The target is a bacterial thioesterase, or possibly one domain of it, a type of enzyme that hydrolyzes thioester bonds.

Target sequence: MNNNKIFIIDIEVRFRDLDALGHVNNAVFFTYFEEGRKNFSKKVFKVSNPSEFSFIMAHISCDYLKPVRLADRLKLQMWVKKIGKKSFDFDYKLVDRSDESKVYATGASVQVCYDYKEDKSIAVPDEMREKLSEYLKH

The starting design is a 70-residue minibinder: MPRPRLRRFRIVARVADAGGSRVLRPILEVRAPRFTDEDRAGVRDFLALHYLNTFGEPATDVEIRSVRES

Predicted structure:
């Protein structure tokens, strides 16, 4: 089905990402997923100003599988798992750039569409839903 | 396959910028035996980045007020 695109970005491991053992700290995987969402908003939603597409992240999970070190060259694969009335879910897979079977981590996040002026959740806008649908995995 | 259990943490954090602050209440799930000081530092960094991307304002402070496993 043509509506199962995968959004991909490269992830650069930074020295500050590492713990004393030379491994990426668990919480840092959330920042890699955040980079994915930022790039998705910029390139897919075509939003340069965050206030134009208002949503908040309500839930995020990461399931790390292999340690990540400074020399590892990563890419993040992400897609849409579900589009709800007021929310949408991303799934994430952090893999080796040269060997996608080498999976370092998986994750998920729930974003809730939100109007900050009125301090309330709102329905996923139609144009956002259309763009999200291109990445929806069935 | 024997893996550590996923643990769910409810975070309450205040994030400040030049014009004010907001309270964020994300739920984080990770495979970790406990929530350490190193985890707190990583979560502060994550929330600062998330705040910038969501509100367009650089965070000047991130304060984790509570961490509760649920």

The site on the target combines a strand running through Ala58, His59, Ile60, Ser61, Cys62 and Asp63 with a neighboring helix bearing Phe30, Thr31 and Glu34. The binder pairs its third strand with the target strand and lays its helix against the target helix. All structures and binding effects described here are computed, and none is an experimental measurement.

Each variant is compared with the baseline, the best design so far, which is initially the starting design. Replacements are always in the binder, and target residues are identified as such.

## Variant 1: positions 27 and 28

What is the effect of leucine in place of Ile27 and tyrosine in place of Leu28?

Result: Predicted binding is unchanged, and the baseline stays. In the third strand, position 27 keeps its backbone hydrogen bonds to target Ala58 and Ile60, while tyrosine lies against target Phe30 and Ile60 as Leu28 does.

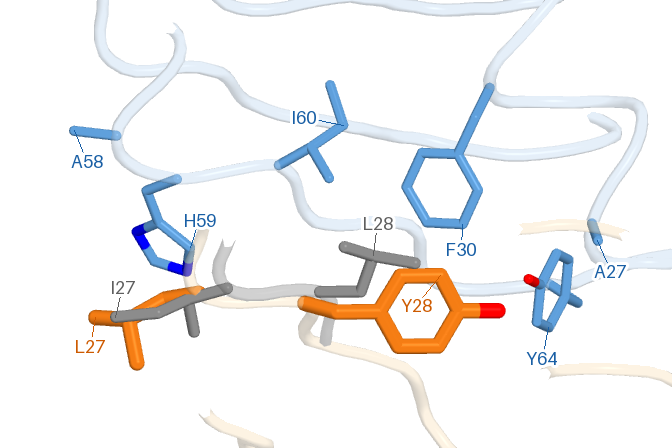
Leucine in place of Ile27 and tyrosine in place of Leu28, with old side chains gray, new ones orange, and target residues including Phe30, His59 and Ile60 blue. In every panel, a dashed line is a polar contact in that particular model; some don't hold up in repeat predictions, and the text doesn't count them.

## Variant 2: position 46

How does the binder fare with serine in place of Phe46?

Result: Predicted binding is greatly reduced, and phenylalanine stays. From the binder's helix, its ring covers target Phe30, Thr31, Glu34, Met57 and Ile60, whereas serine only grazes the first two. A small polar side chain probably leaves this largely nonpolar patch poorly covered.

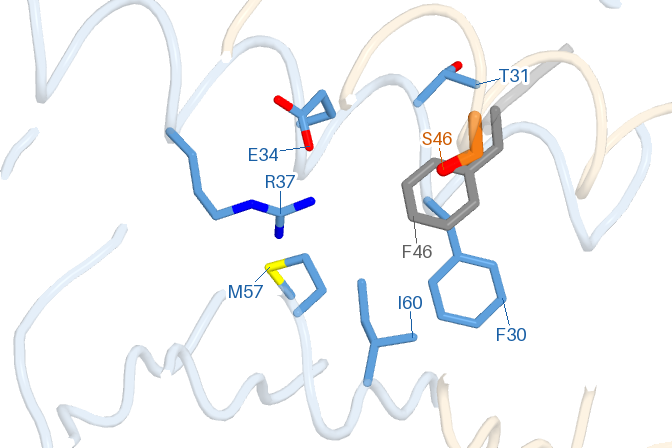
Serine in place of Phe46, with target Phe30, Thr31, Glu34, Met57 and Ile60.

## Variant 3: positions 22 and 46

What follows from methionine in place of Arg22 and isoleucine in place of Phe46?

Result: Predicted binding is about the same, and neither is kept. Met22, in the second strand, settles against target Tyr116. Of the ring's partners, Ile46 retains only target Phe30, while binder Arg31 gains backbone hydrogen bonds to target Cys62 and Tyr64. Gains may offset losses, or a smaller hydrophobic residue may suffice.

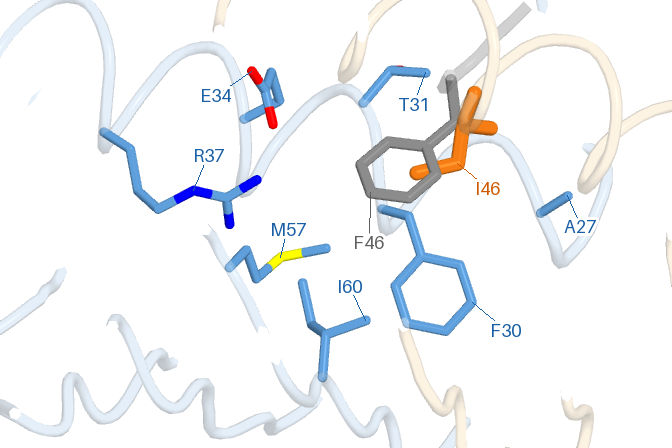
Isoleucine in place of Phe46, with target Phe30, Thr31, Glu34 and Ile60.

## Variant 4: position 31

What does alanine in place of Arg31 do?

Result: It is predicted to impair binding and is dropped. This loop arginine forms a salt bridge with target Asp63. Alanine still touches that residue, and adds contact with target Tyr64 and a backbone hydrogen bond to target Cys62, but these apparently cannot make up for the charge pair.

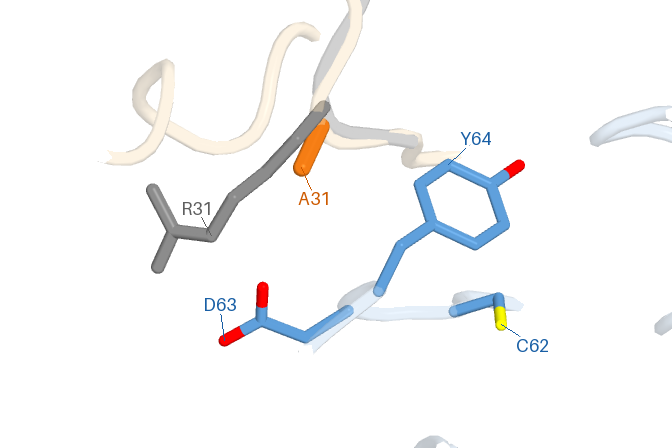
Alanine in place of Arg31, with target Cys62, Asp63 and Tyr64.

## Variant 5: position 30

How does methionine in place of Val30 compare?

Result: Predicted binding is improved, giving a new baseline. From the third strand, valine contacts only target Phe30, while the longer methionine also reaches target Asn26. Binder Arg31 gains a backbone hydrogen bond to that asparagine too. Fuller coverage of this surface is a plausible reason for the gain.

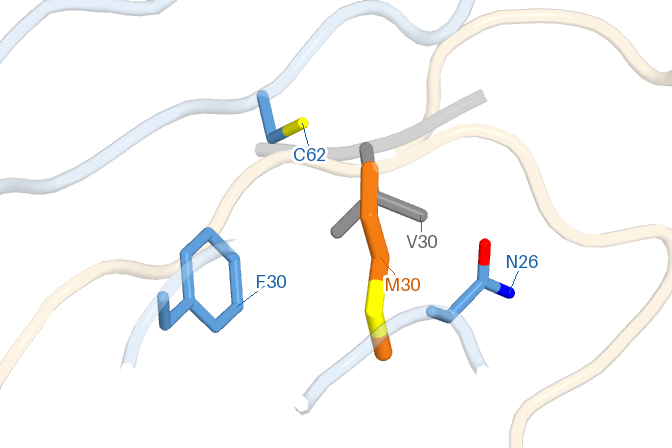
Methionine in place of Val30, with target Asn26, Phe30 and Cys62.

## Variant 6: positions 6 and 22

What happens with methionine in place of Leu6 and lysine in place of Arg22?

Result: The variant is expected to be a stronger binder, and both replacements enter the baseline. Leu6, in a loop, only brushes target Cys62, but methionine rests against target Asp63. Position 22 goes from a faint touch on target Tyr116 to no lasting contact. The new packing may help, though neither replacement can be credited alone.

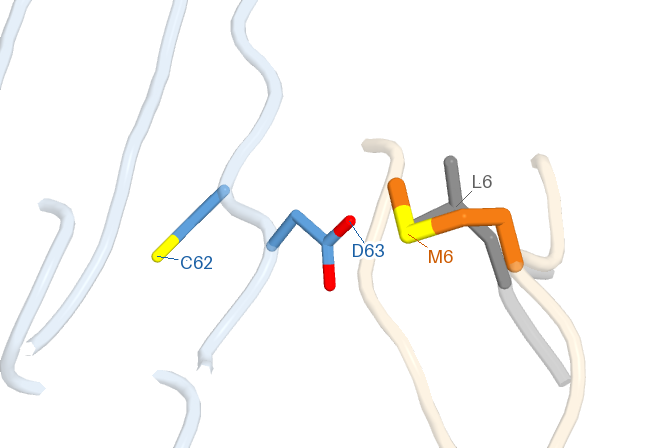
Methionine in place of Leu6, with target Cys62 and Asp63.

## Variant 7: position 29

What is the effect of glutamine in place of Glu29?

Result: Predicted binding is unchanged, so glutamate stays. The neutral amide preserves this strand residue's hydrogen bond to target His59, its contact with target Ser61 and its backbone pairing with target Ile60 and Cys62. The negative charge appears dispensable.

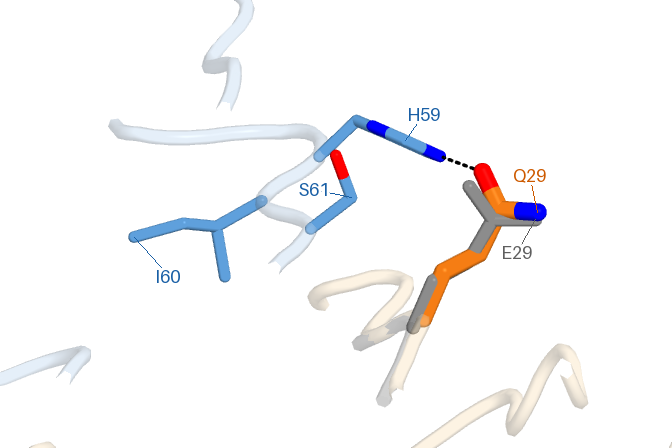
Glutamine in place of Glu29, with target His59, Ile60 and Ser61.

## Variant 8: position 27

How does the design respond to serine in place of Ile27?

Result: Expected affinity is similar, and the baseline holds. Serine keeps the backbone pairing and adds hydrogen bonding to target His59, while binder Glu29 loses its hold on that histidine. One polar partner seems to stand in for another.

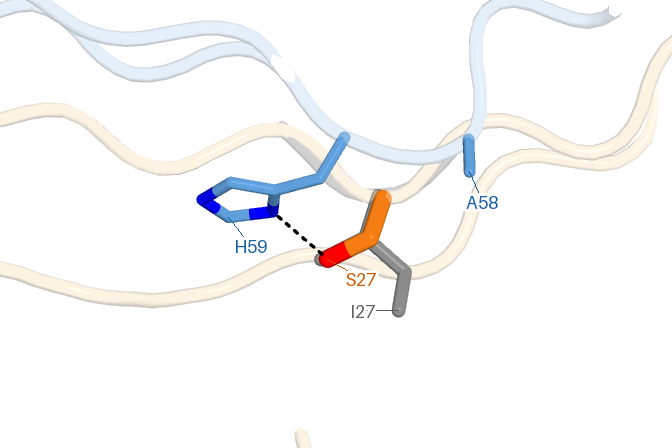
Serine in place of Ile27, with target Ala58 and His59.

## Variant 9: position 38

What comes of lysine in place of Glu38?

Result: Predicted binding is unchanged, and lysine is not kept. In the baseline, this helix glutamate hardly reaches target Asn25, whereas lysine contacts both that residue and target Asp19. A positive charge near an aspartate looks attractive, but no salt bridge appears, which may explain the lack of benefit.

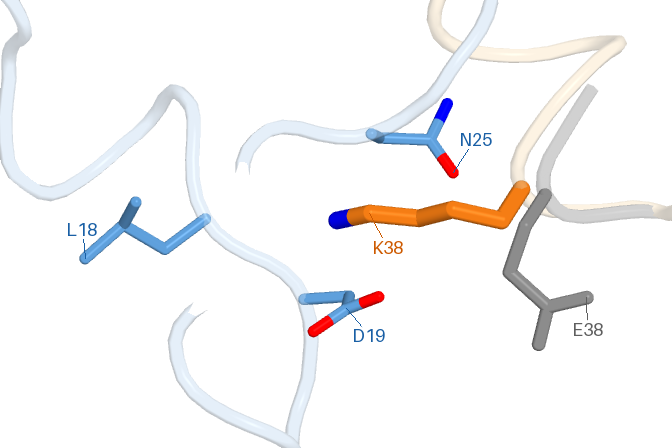
Lysine in place of Glu38, with target Leu18, Asp19 and Asn25.

## Variant 10: position 6

What does threonine in place of Met6 do?

Result: It is expected to reduce affinity, so methionine stays. The shorter threonine loses the packing against target Asp63 and finds no other stable partner. This suggests that methionine's reach is useful in this loop.

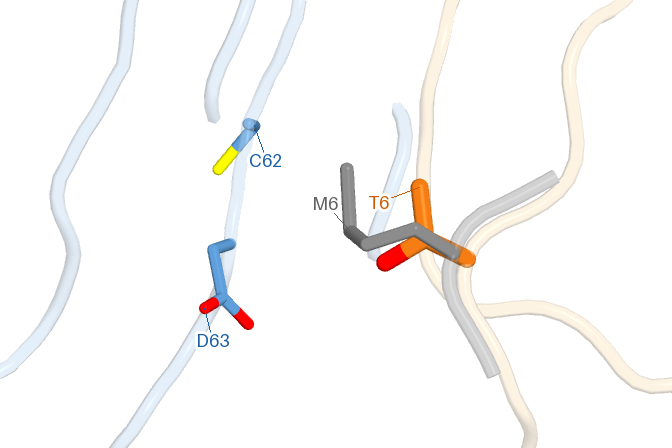
Threonine in place of Met6, with target Cys62 and Asp63.

## Variant 11: position 32

How does the binder fare with isoleucine in place of Ala32?

Result: The replacement is favored by the calculation and joins the baseline. This loop alanine scarcely meets target Asn26, while isoleucine fits against target Asn26 and Tyr64. Binder Met30 now reaches that tyrosine too, and Arg31 trades its backbone hydrogen bond to target Asn26 for one to target Cys62. The added bulk probably fills space where the paired strands end.

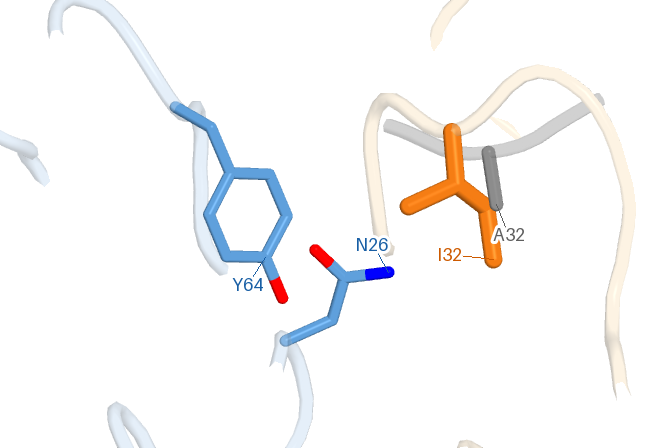
Isoleucine in place of Ala32, with target Asn26 and Tyr64.

## Variant 12: position 30

What happens with isoleucine in place of Met30?

Result: Predicted binding is about the same, and methionine remains. Isoleucine loses target Tyr64 but still spans target Asn26 and Phe30, which seems sufficient. Binder Arg3 and Arg31 lose their salt bridges to target Asp63 while Arg8 forms one, possibly compensating.

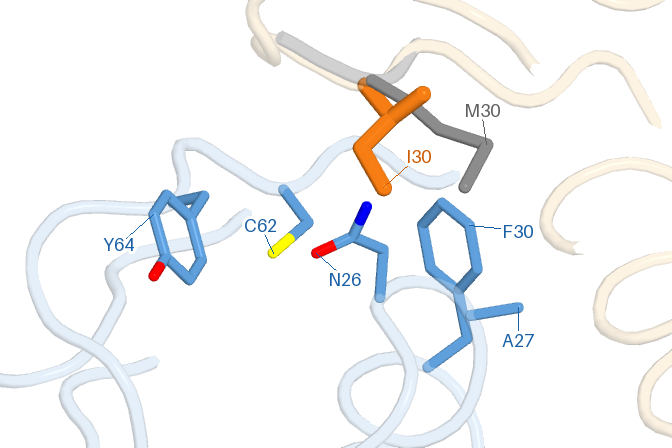
Isoleucine in place of Met30, with target Asn26, Phe30 and Tyr64.

## Variant 13: position 28

How does phenylalanine in place of Leu28 compare?

Result: The calculation has no clear preference, so leucine stays. Both side chains sit against target Phe30 and Ile60. As with tyrosine earlier, an aromatic ring fits here but finds no additional partner.

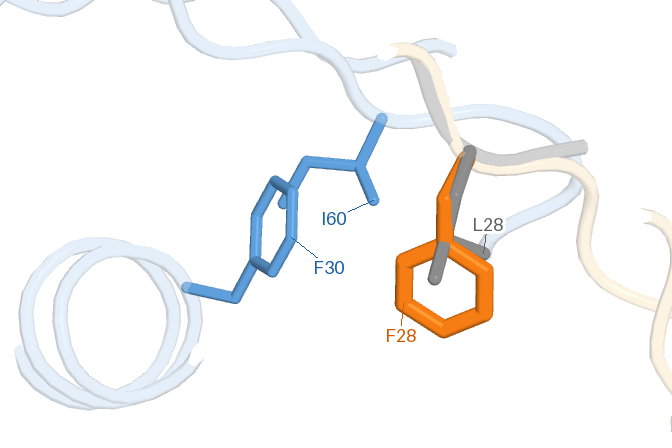
Phenylalanine in place of Leu28, with target Phe30 and Ile60.

## Variant 14: position 27

What does leucine in place of Ile27 do on its own?

Result: Predicted binding is unchanged, and isoleucine is retained. Both isomers touch target His59 and make backbone hydrogen bonds to target Ala58 and Ile60. Together with the serine variant, this suggests that position 27 works mainly through its backbone.

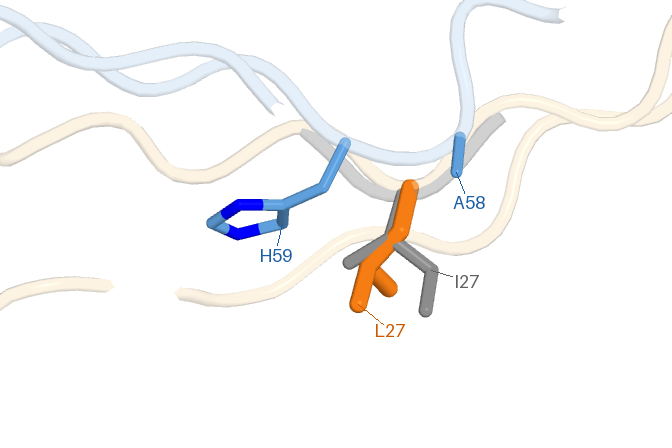
Leucine in place of Ile27, with target Ala58 and His59.

## Variant 15: position 29

What follows from alanine in place of Glu29?

Result: Modelled affinity holds steady, and the baseline stays. Alanine gives up the hydrogen bond and packing with target His59, but still touches target Ser61 and pairs with target Ile60 and Cys62. Here too, the backbone seems to matter more than the side chain.

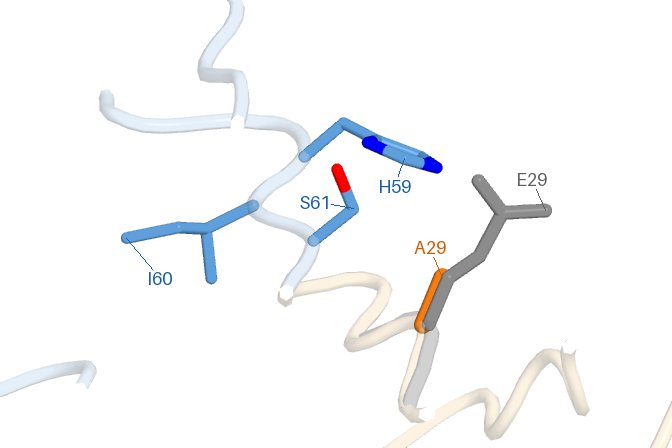
Alanine in place of Glu29, with target His59, Ile60 and Ser61.

## Variant 16: position 54

How does the design respond to leucine in place of Thr54?

Result: Predicted binding is unchanged, so threonine stays. This helix position leans on target Tyr116, and leucine extends the contact to target Phe55. Although leucine suits aromatic neighbors, the extra contact brings no evident advantage.

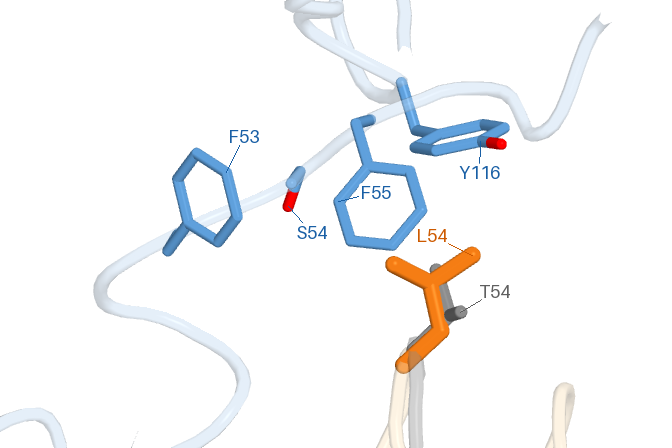
Leucine in place of Thr54, with target Phe55 and Tyr116.

## Variant 17: position 46

What is the effect of valine in place of Phe46?

Result: Predicted binding is about the same, and phenylalanine remains. Valine touches only target Ala27, giving up target Phe30, Thr31, Glu34 and Ile60. The contacts do not explain this tolerance. Comparison with isoleucine and serine suggests that nonpolar character matters more here than a ring.

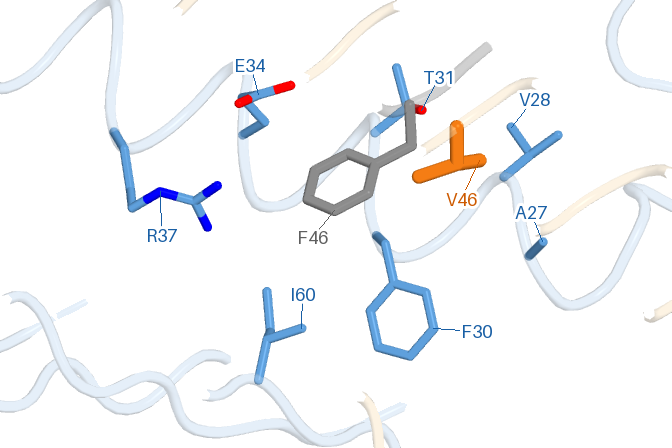
Valine in place of Phe46, with target Ala27, Phe30, Thr31, Glu34 and Ile60.

## Variant 18: position 39

What comes of alanine in place of Asp39?

Result: The variant is expected to be a weaker binder and is set aside. This helix aspartate hydrogen-bonds to target Asn26, whereas alanine has no polar side-chain group and only skims target Ala27. Binder Leu28 also loses contact with target Ile60, and Arg31 its backbone bond to target Cys62, so the aspartate may help seat the nearby interface.

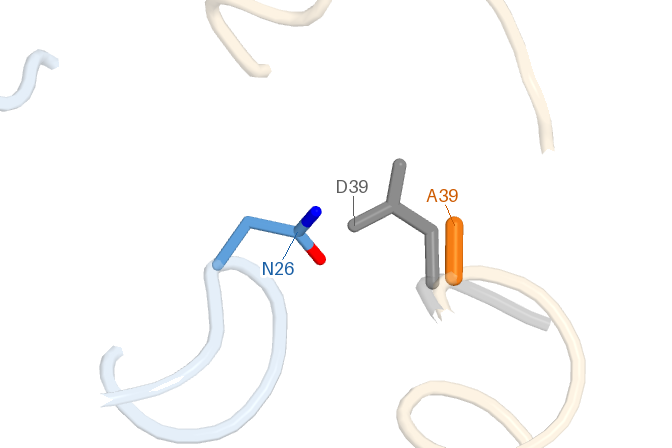
Alanine in place of Asp39, with target Asn26.

## The best design

Variant 11 is the overall best, with predicted binding far better than that of the start and a confidently modelled interface. It carries methionine in place of Leu6, lysine in place of Arg22, methionine in place of Val30 and isoleucine in place of Ala32.

Final sequence: MPRPRMRRFRIVARVADAGGSKVLRPILEMRIPRFTDEDRAGVRDFLALHYLNTFGEPATDVEIRSVRES

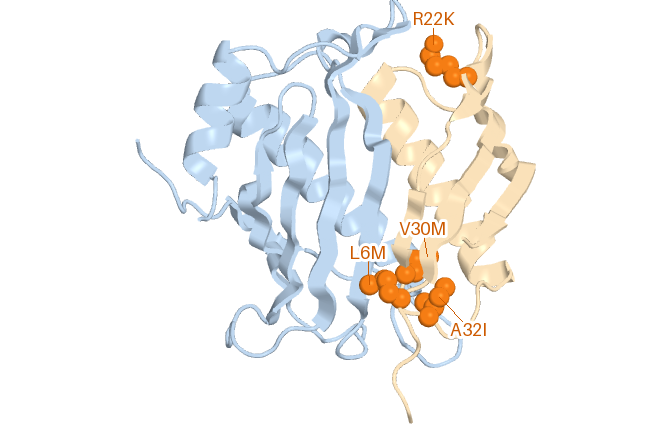
The whole final complex, with the target pale blue, the binder pale orange and side chains that differ from the start shown as orange spheres.

## What this target wants from a binder

The predictions favor a binder strand that pairs with the target backbone at Ala58, Ile60 and Cys62. Binder positions 27 and 29 supply that pairing and tolerate varied side chains, while position 28 accepts leucine or an aromatic residue. Just beyond them, the calculation prefers sizeable hydrophobic residues against target Asn26, Phe30 and Tyr64: methionine or isoleucine at binder position 30, and isoleucine at 32.

Near target Asp63, the predictions favor binder Arg31 and Met6, although some variants lose the methionine's contact there without penalty. On the binder's helix, they favor Asp39 as a hydrogen-bond partner for target Asn26 and a hydrophobic residue at position 46, which need not be aromatic. Extra contact from lysine at 38 or leucine at 54 brings no predicted gain.

The choices disfavored by the calculation are serine at binder position 46 above all, along with alanine at 31 or 39, threonine at 6, and the smaller starting residues at 30 and 32.